The starting design is a 93-residue minibinder that lays a short strand alongside a strand of its target, a DUF6471 domain-containing protein from Burkholderiaceae, and sets helices against the neighbouring surface.

Target sequence: MLIPCALSDAAIRIQATSAALLRSELAQRGITYKMFAERLNERRPGAETETTIKLKMSRGSFQAAFLFECLDAIGAETVMVPVRTLLQEGR

Starting design: SLNAPVQLPVAKLKKANSFFENNTEPEEIKKHSPEDQKLGKVMYYALKDPKKSVEEFKKLSKNDRYAVLLVFQLNKPFYPALRPVIKELRKLM

A model of the two together, with the target as the first chain:
Amino acid sequence: MLIPCALSDAAIRIQATSAALLRSELAQRGITYKMFAERLNERRPGAETETTIKLKMSRGSFQAAFLFECLDAIGAETVMVPVRTLLQEGR
Amino acid sequence: SLNAPVQLPVAKLKKANSFFENNTEPEEIKKHSPEDQKLGKVMYYALKDPKKSVEEFKKLSKNDRYAVLLVFQLNKPFYPALRPVIKELRKLM
């Protein structure tokens, strides 16, 4: 009955920030999850599969180190971040 | 405006996150460039001495301040004690 509007802003921000940033960069570059998994495996064989990538992107929760490793793997030298992500508390 | 994006160098973000995730000690921080030493101090003190982290944050360029905020935001779910630190740092933007 009760709606889940009490989800923590931290949990919402993790999914929105990490996954949104990565999804945006992949889309800009025309990189599919299959291609992405292949690039990660070139760096660390067996690190990820298309399936594990789909799960991580669907859940949207992964550590900053993983996000930056992913950005490296797709050749991103910069990331575009909305200022509101940095300056608003997300209430 | 809040809708305008900021462009942040991935190399800077990785270094900032590495300092934070690894708890890079002050004696190791000293081996880095002067610019990166300022960054490392902010990251090291964030959970250990937040007042000092805030003081060191004031010494950063605006671009490096945005990088720190992003790294702390991405780590906040794993380190809830970052929440009050982020709140204080935002006041300086």

Binder V6 and L8 pair through their backbones with target V81 and V79. Binder L13, K14, N17 and L74 surround target F68, while binder L70 rests on target L21, V81 and L86. All structures and effects on binding described here are computed predictions and may be mistaken. Mutations are always in the binder, and each design is compared with the template, the best design so far.

V10S/V71K is far inferior by the score. No reliable pose emerges. Binder V10 had packed against target L71, E77 and T78, and serine offers less nonpolar surface there, although the new charge at binder position 71 could also be responsible.

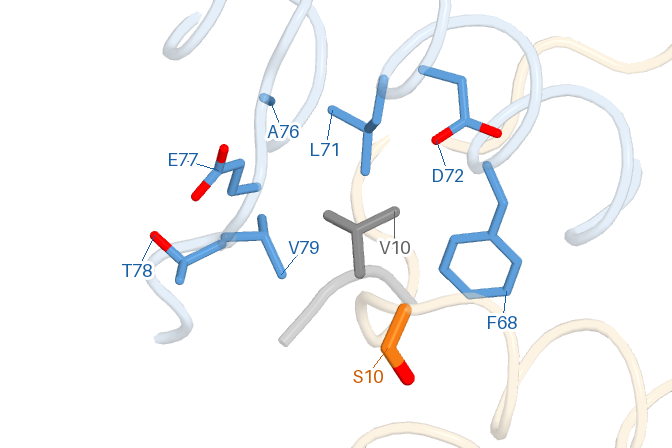
V10S laid onto the template's pose near target L71, E77 and T78, with the old side chain gray, the new one orange and target residues blue. In every panel, a dashed line is a polar contact in that particular model; the text goes by what most predictions agree on, which may be fewer bonds.

With Q7M/N75W/R90F, the design is inferior by the score. Binder M7 loses the hydrogen bond to target T78, and binder F90 touches target L87 but cannot reproduce arginine's bonds to the backbone of L86 and Q88. Binder W75 gains packing on target A64, apparently too little compensation.

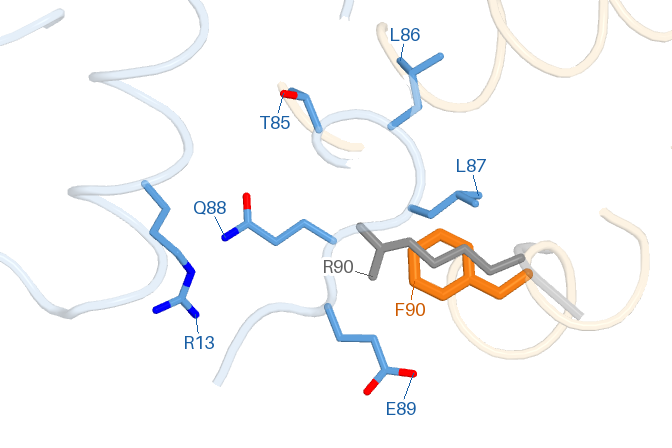
R90F beside target L86, L87, Q88 and E89.

P5M/E21Q/P50E leaves the score about level. Methionine extends the contact of binder position 5 from target M80 to V81 and P82, without evident benefit. The other two positions have no lasting contact with the target.

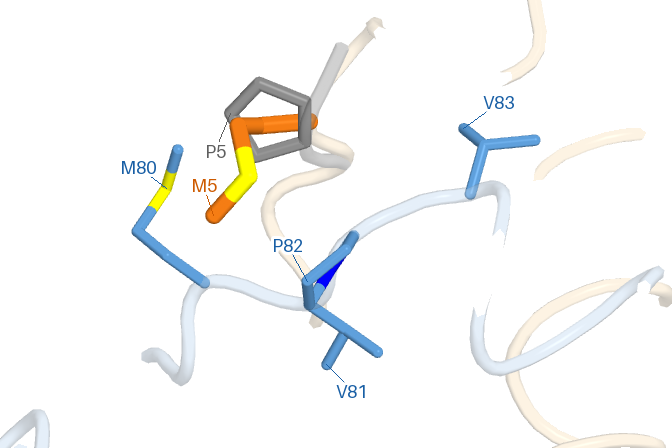
P5M beside target M80, V81 and P82.

K15I/Q73R is superior by the score and becomes the template. Binder Q73 had bonded to the backbone of target T85. The longer arginine keeps that bond, reaches the backbone of target R13 and R91, bonds to T17 and packs on I14, T17 and T85. Binder K76 also engages target Q15. Since binder I15 makes no steady contact, arginine is the likelier contributor.

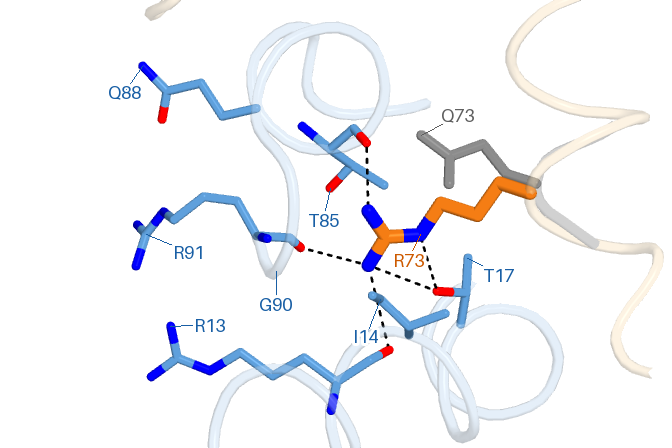
Q73R among target R13, I14, T17, T85 and R91.

For A16M/L39A/Y44F, the score is essentially unchanged. None of these positions holds a contact with the target before or after, and the template stays.

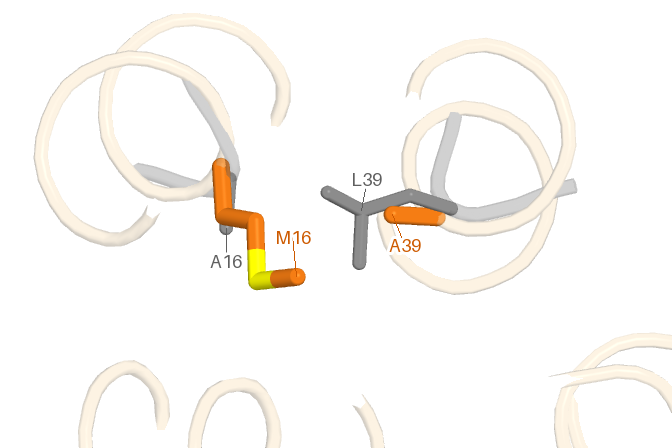
A16M and L39A, with no target residue near enough to be drawn.

V6I/E21Q/R90E proves inferior by the score. Binder I6 preserves valine's contacts with target V81 and V83, and binder position 21 still only grazes target A65. Binder E90 trades a backbone bond at target L86 for one at E89, placing an acid beside an acid, which may be unfavorable.

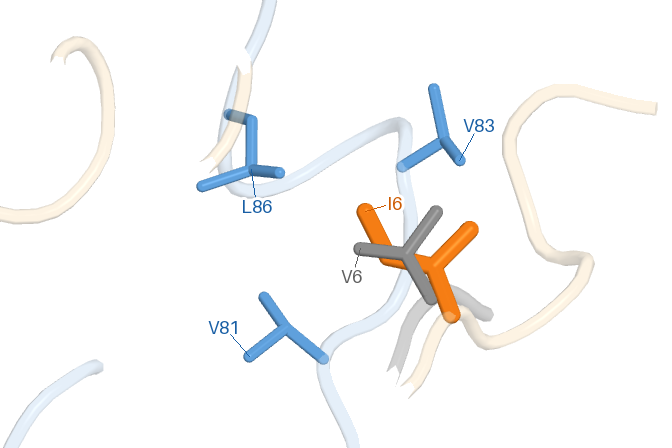
V6I beside target V81, V83 and L86.

L2A/R73M/P77A is inferior by the score. The alanines give up binder L2's contact with target L87 and binder P77's with target Q63. Binder M73 packs on target T85 and L86, but its side chain cannot donate the hydrogen bonds that arginine supplied.

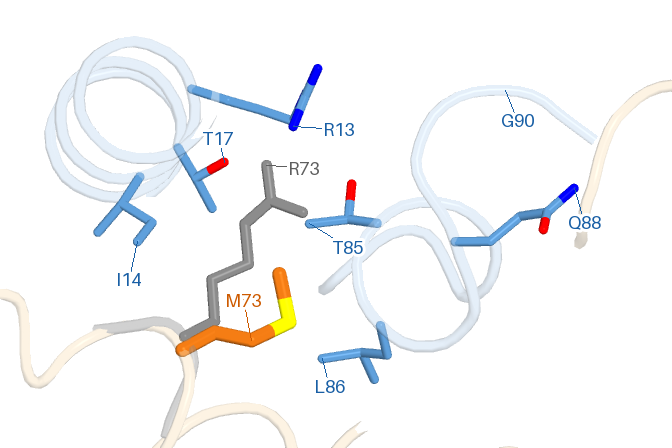
R73M near target R13, T17, T85 and L86.

L8H/L70W/R83Y yields a design far inferior by the score. Its placement on the target is uncertain. Binder L8 belonged to the paired strand, L70 lay against target V81 and L86, and binder R83 formed a salt bridge with target E89. Disturbing any of these could explain the result.

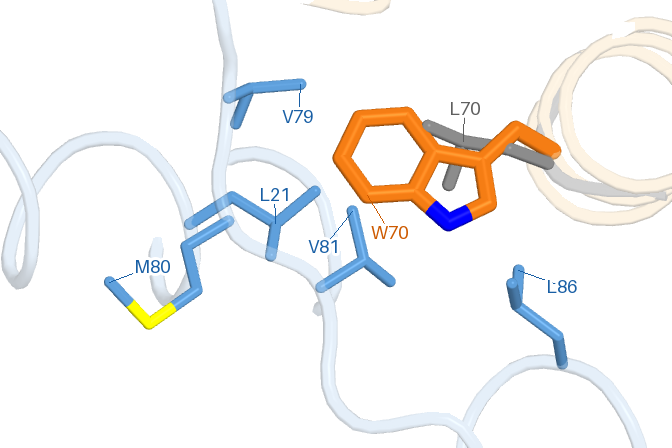
L70W laid onto the template's pose near target L21, V79, V81 and L86.

By the score, Q7Y/K14W/Y66L is far inferior. Binder Y7 retains packing but loses the hydrogen bond to target T78. Binder W14 covers target F68, E69 and D72, yet cannot form lysine's salt bridge to D72, and binder L66 shifts from target L86 to V83. The lost polar partnerships are a plausible cause.

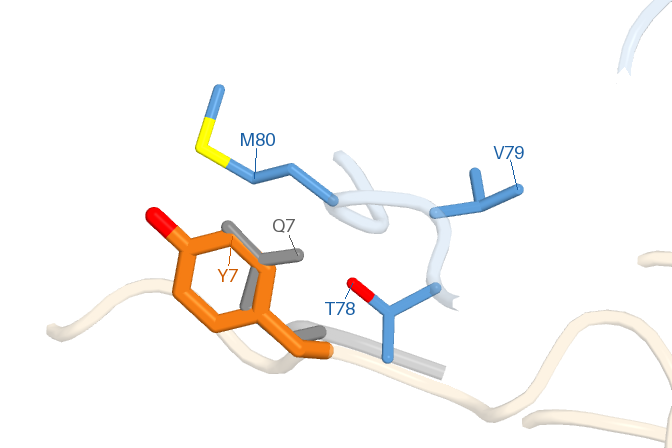
Q7Y beside target T78, V79 and M80.

Y44F/N63H/Y66R is superior by the score, and all three mutations join the template. Binder R66 packs on target L86 as tyrosine did, while binder F44 and H63 make no steady contact. The gains appear elsewhere: binder L8 meets target V81, binder V71 meets target F68, and binder K14 adds a salt bridge to target E69. Binder R73 loses its hold on target R13's backbone and on I14. A subtle reseating may be responsible, but no single mutation can be credited.

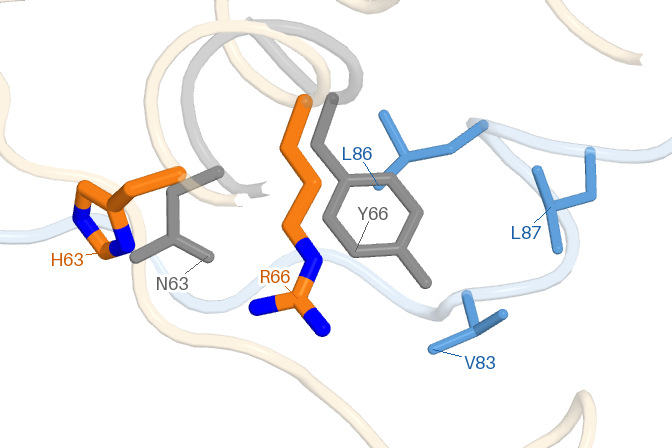
Y66R and N63H, shown with target V83, L86 and L87.

The combination V6A/L70W/R83H is far inferior by the score. Binder A6 keeps its backbone pairing, while binder H83 forfeits the salt bridge to target E89. Binder W70 adds target L21, L67, F68 and V79 to leucine's contacts, but its neighbour R73 loses the bond to target R91. The large ring may displace its surroundings, so more contact need not mean a better fit.

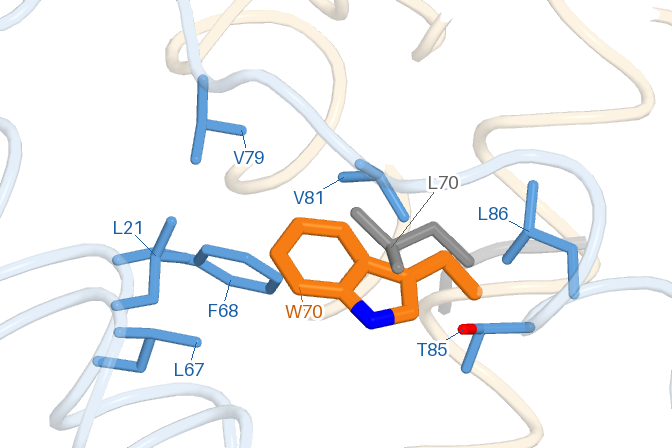
L70W among target L21, L67, F68, V79, V81 and L86.

With L74Q/N75I, the result is far inferior by the score. No dependable pose is found. Binder L74 had packed on target T17, whereas binder N75 only brushed target I14. Glutamine brings a polar amide to a largely nonpolar surface, a possible cost that cannot be separated from the isoleucine's effect.

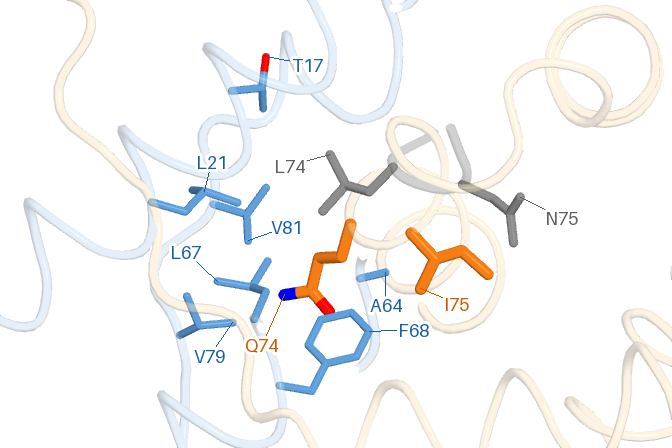
L74Q and N75I laid onto the template's pose near target T17, L21, A64, L67 and F68.

E21Q/P26E is far inferior by the score. Binder E21 had scarcely reached target A65, and neither new residue holds a contact, so local interactions do not explain the drop. Elsewhere, the contacts recently gained by binder L8, K14 and V71 disappear. E21Q also occurred in a design that scored level, which cautions against blaming it alone.

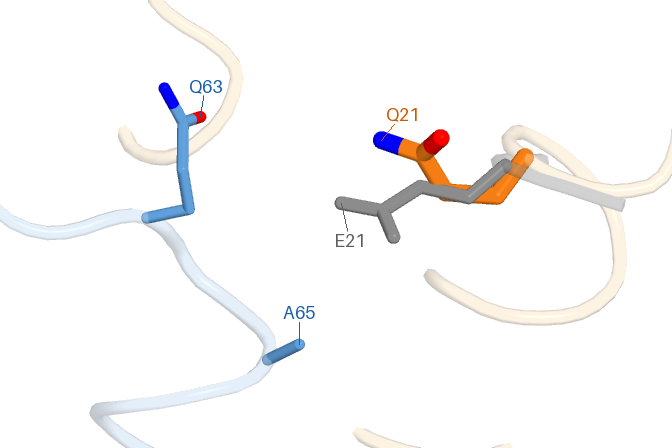
E21Q near target Q63 and A65.

N75W/K76N comes out far inferior by the score. Binder K76 had lain along target A11, I14 and Q15 and bonded to Q15, all of which the shorter asparagine loses. Binder W75 merely skims target Q63 and A64, offering little in return.

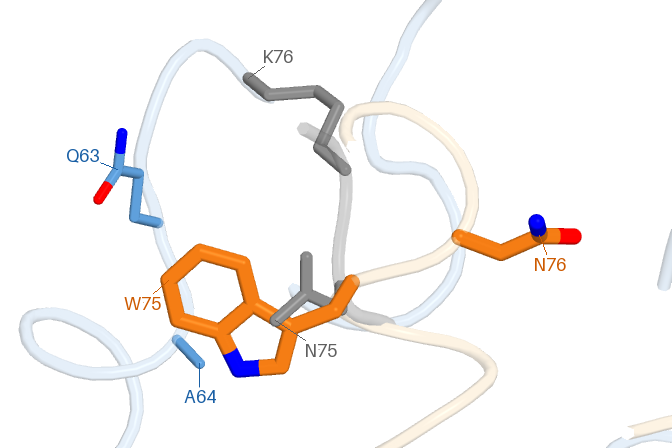
K76N and N75W near target Q63 and A64, with the old binder laid onto the new pose.

By the score, L2H/R73Y is far inferior. Binder H2 loses leucine's backbone bonds to target V83 and R84 and its packing on R84, L87 and Q88. Binder Y73 packs on target I14 and L86 and bonds to L86's backbone, but abandons target R91. Releasing the binder's N-terminal end may account for part of the loss.

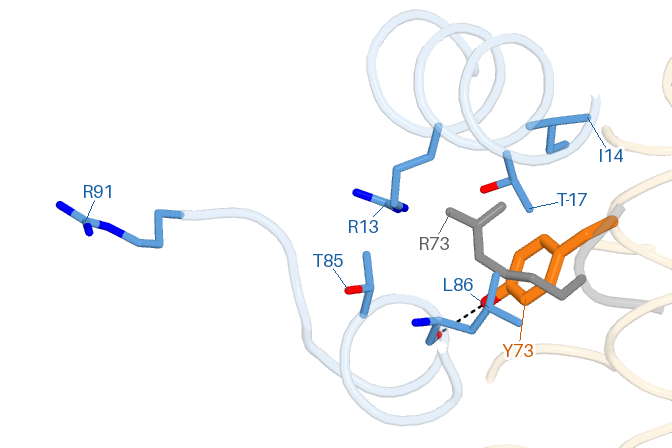
R73Y among target R13, I14, L86 and R91.

R73I/K76A is inferior by the score. Binder I73 removes a positive charge near target R13 and packs on I14 and L86, but gives up the backbone bond to R91. Binder A76 hardly reaches the target helix that lysine lay along. Any relief of repulsion seems outweighed by the lost contacts.

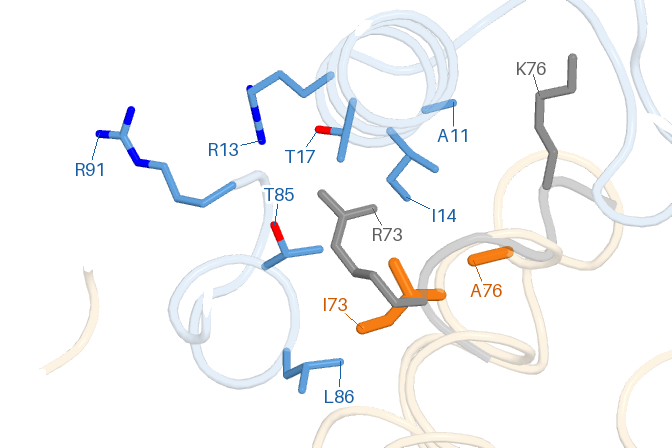
R73I and K76A near target A11, R13, I14, L86 and R91.

K14L/E21N/L70M gives a design far inferior by the score. Its pose cannot be assigned with confidence. Binder K14, though close to the positive target R43, had bridged to E69 and D72, which leucine cannot do. Methionine may also fit target V81 and L86 less well than binder L70 did, and the role of binder N21 is unresolved.

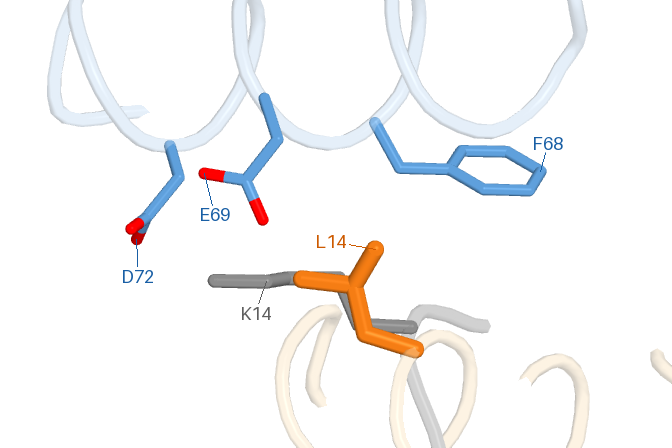
K14L laid onto the template's pose beside target F68, E69 and D72.

The best design overall carries K15I/Y44F/N63H/Y66R/Q73R. It is far superior to the starting design by the score, and its interface is predicted with confidence.

Final design: SLNAPVQLPVAKLKIANSFFENNTEPEEIKKHSPEDQKLGKVMFYALKDPKKSVEEFKKLSKHDRRAVLLVFRLNKPFYPALRPVIKELRKLM

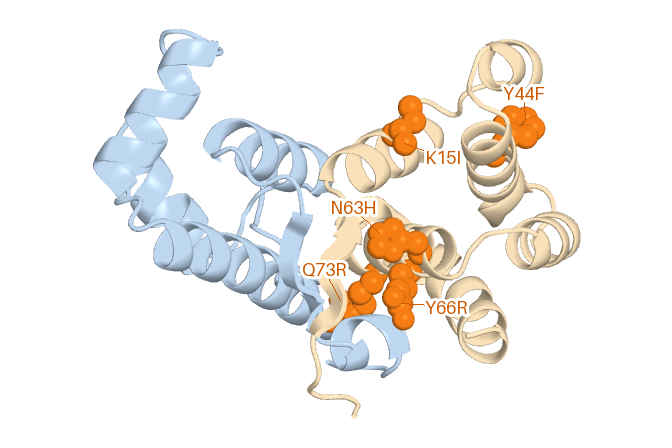
The final complex, with the target pale blue, the binder pale orange and side chains that differ from the start as orange spheres.

For this target, the predictions favor a binder whose N-terminal segment pairs with the backbone of target V79, V81, V83 and R84, with leucine retained at binder position 2. They favor aliphatic side chains at binder positions 8, 10, 13, 70, 71 and 74, which together cover target T17, F68, L71, V81 and L86.

Around this core, they favor long, positive side chains: binder K14 for target E69 and D72, binder K76 for target Q15, binder R83 and R90 for target E89, and binder R73 and R90 for the backbone of the target's C-terminal tail. Arginine is also accommodated at binder position 66, against target L86.

The predictions disfavor tryptophan at binder position 70, polar replacements in the core, and trading salt bridges or hydrogen bonds for nonpolar bulk. Because every mutation was tested alongside others, these preferences remain inferences about the individual positions.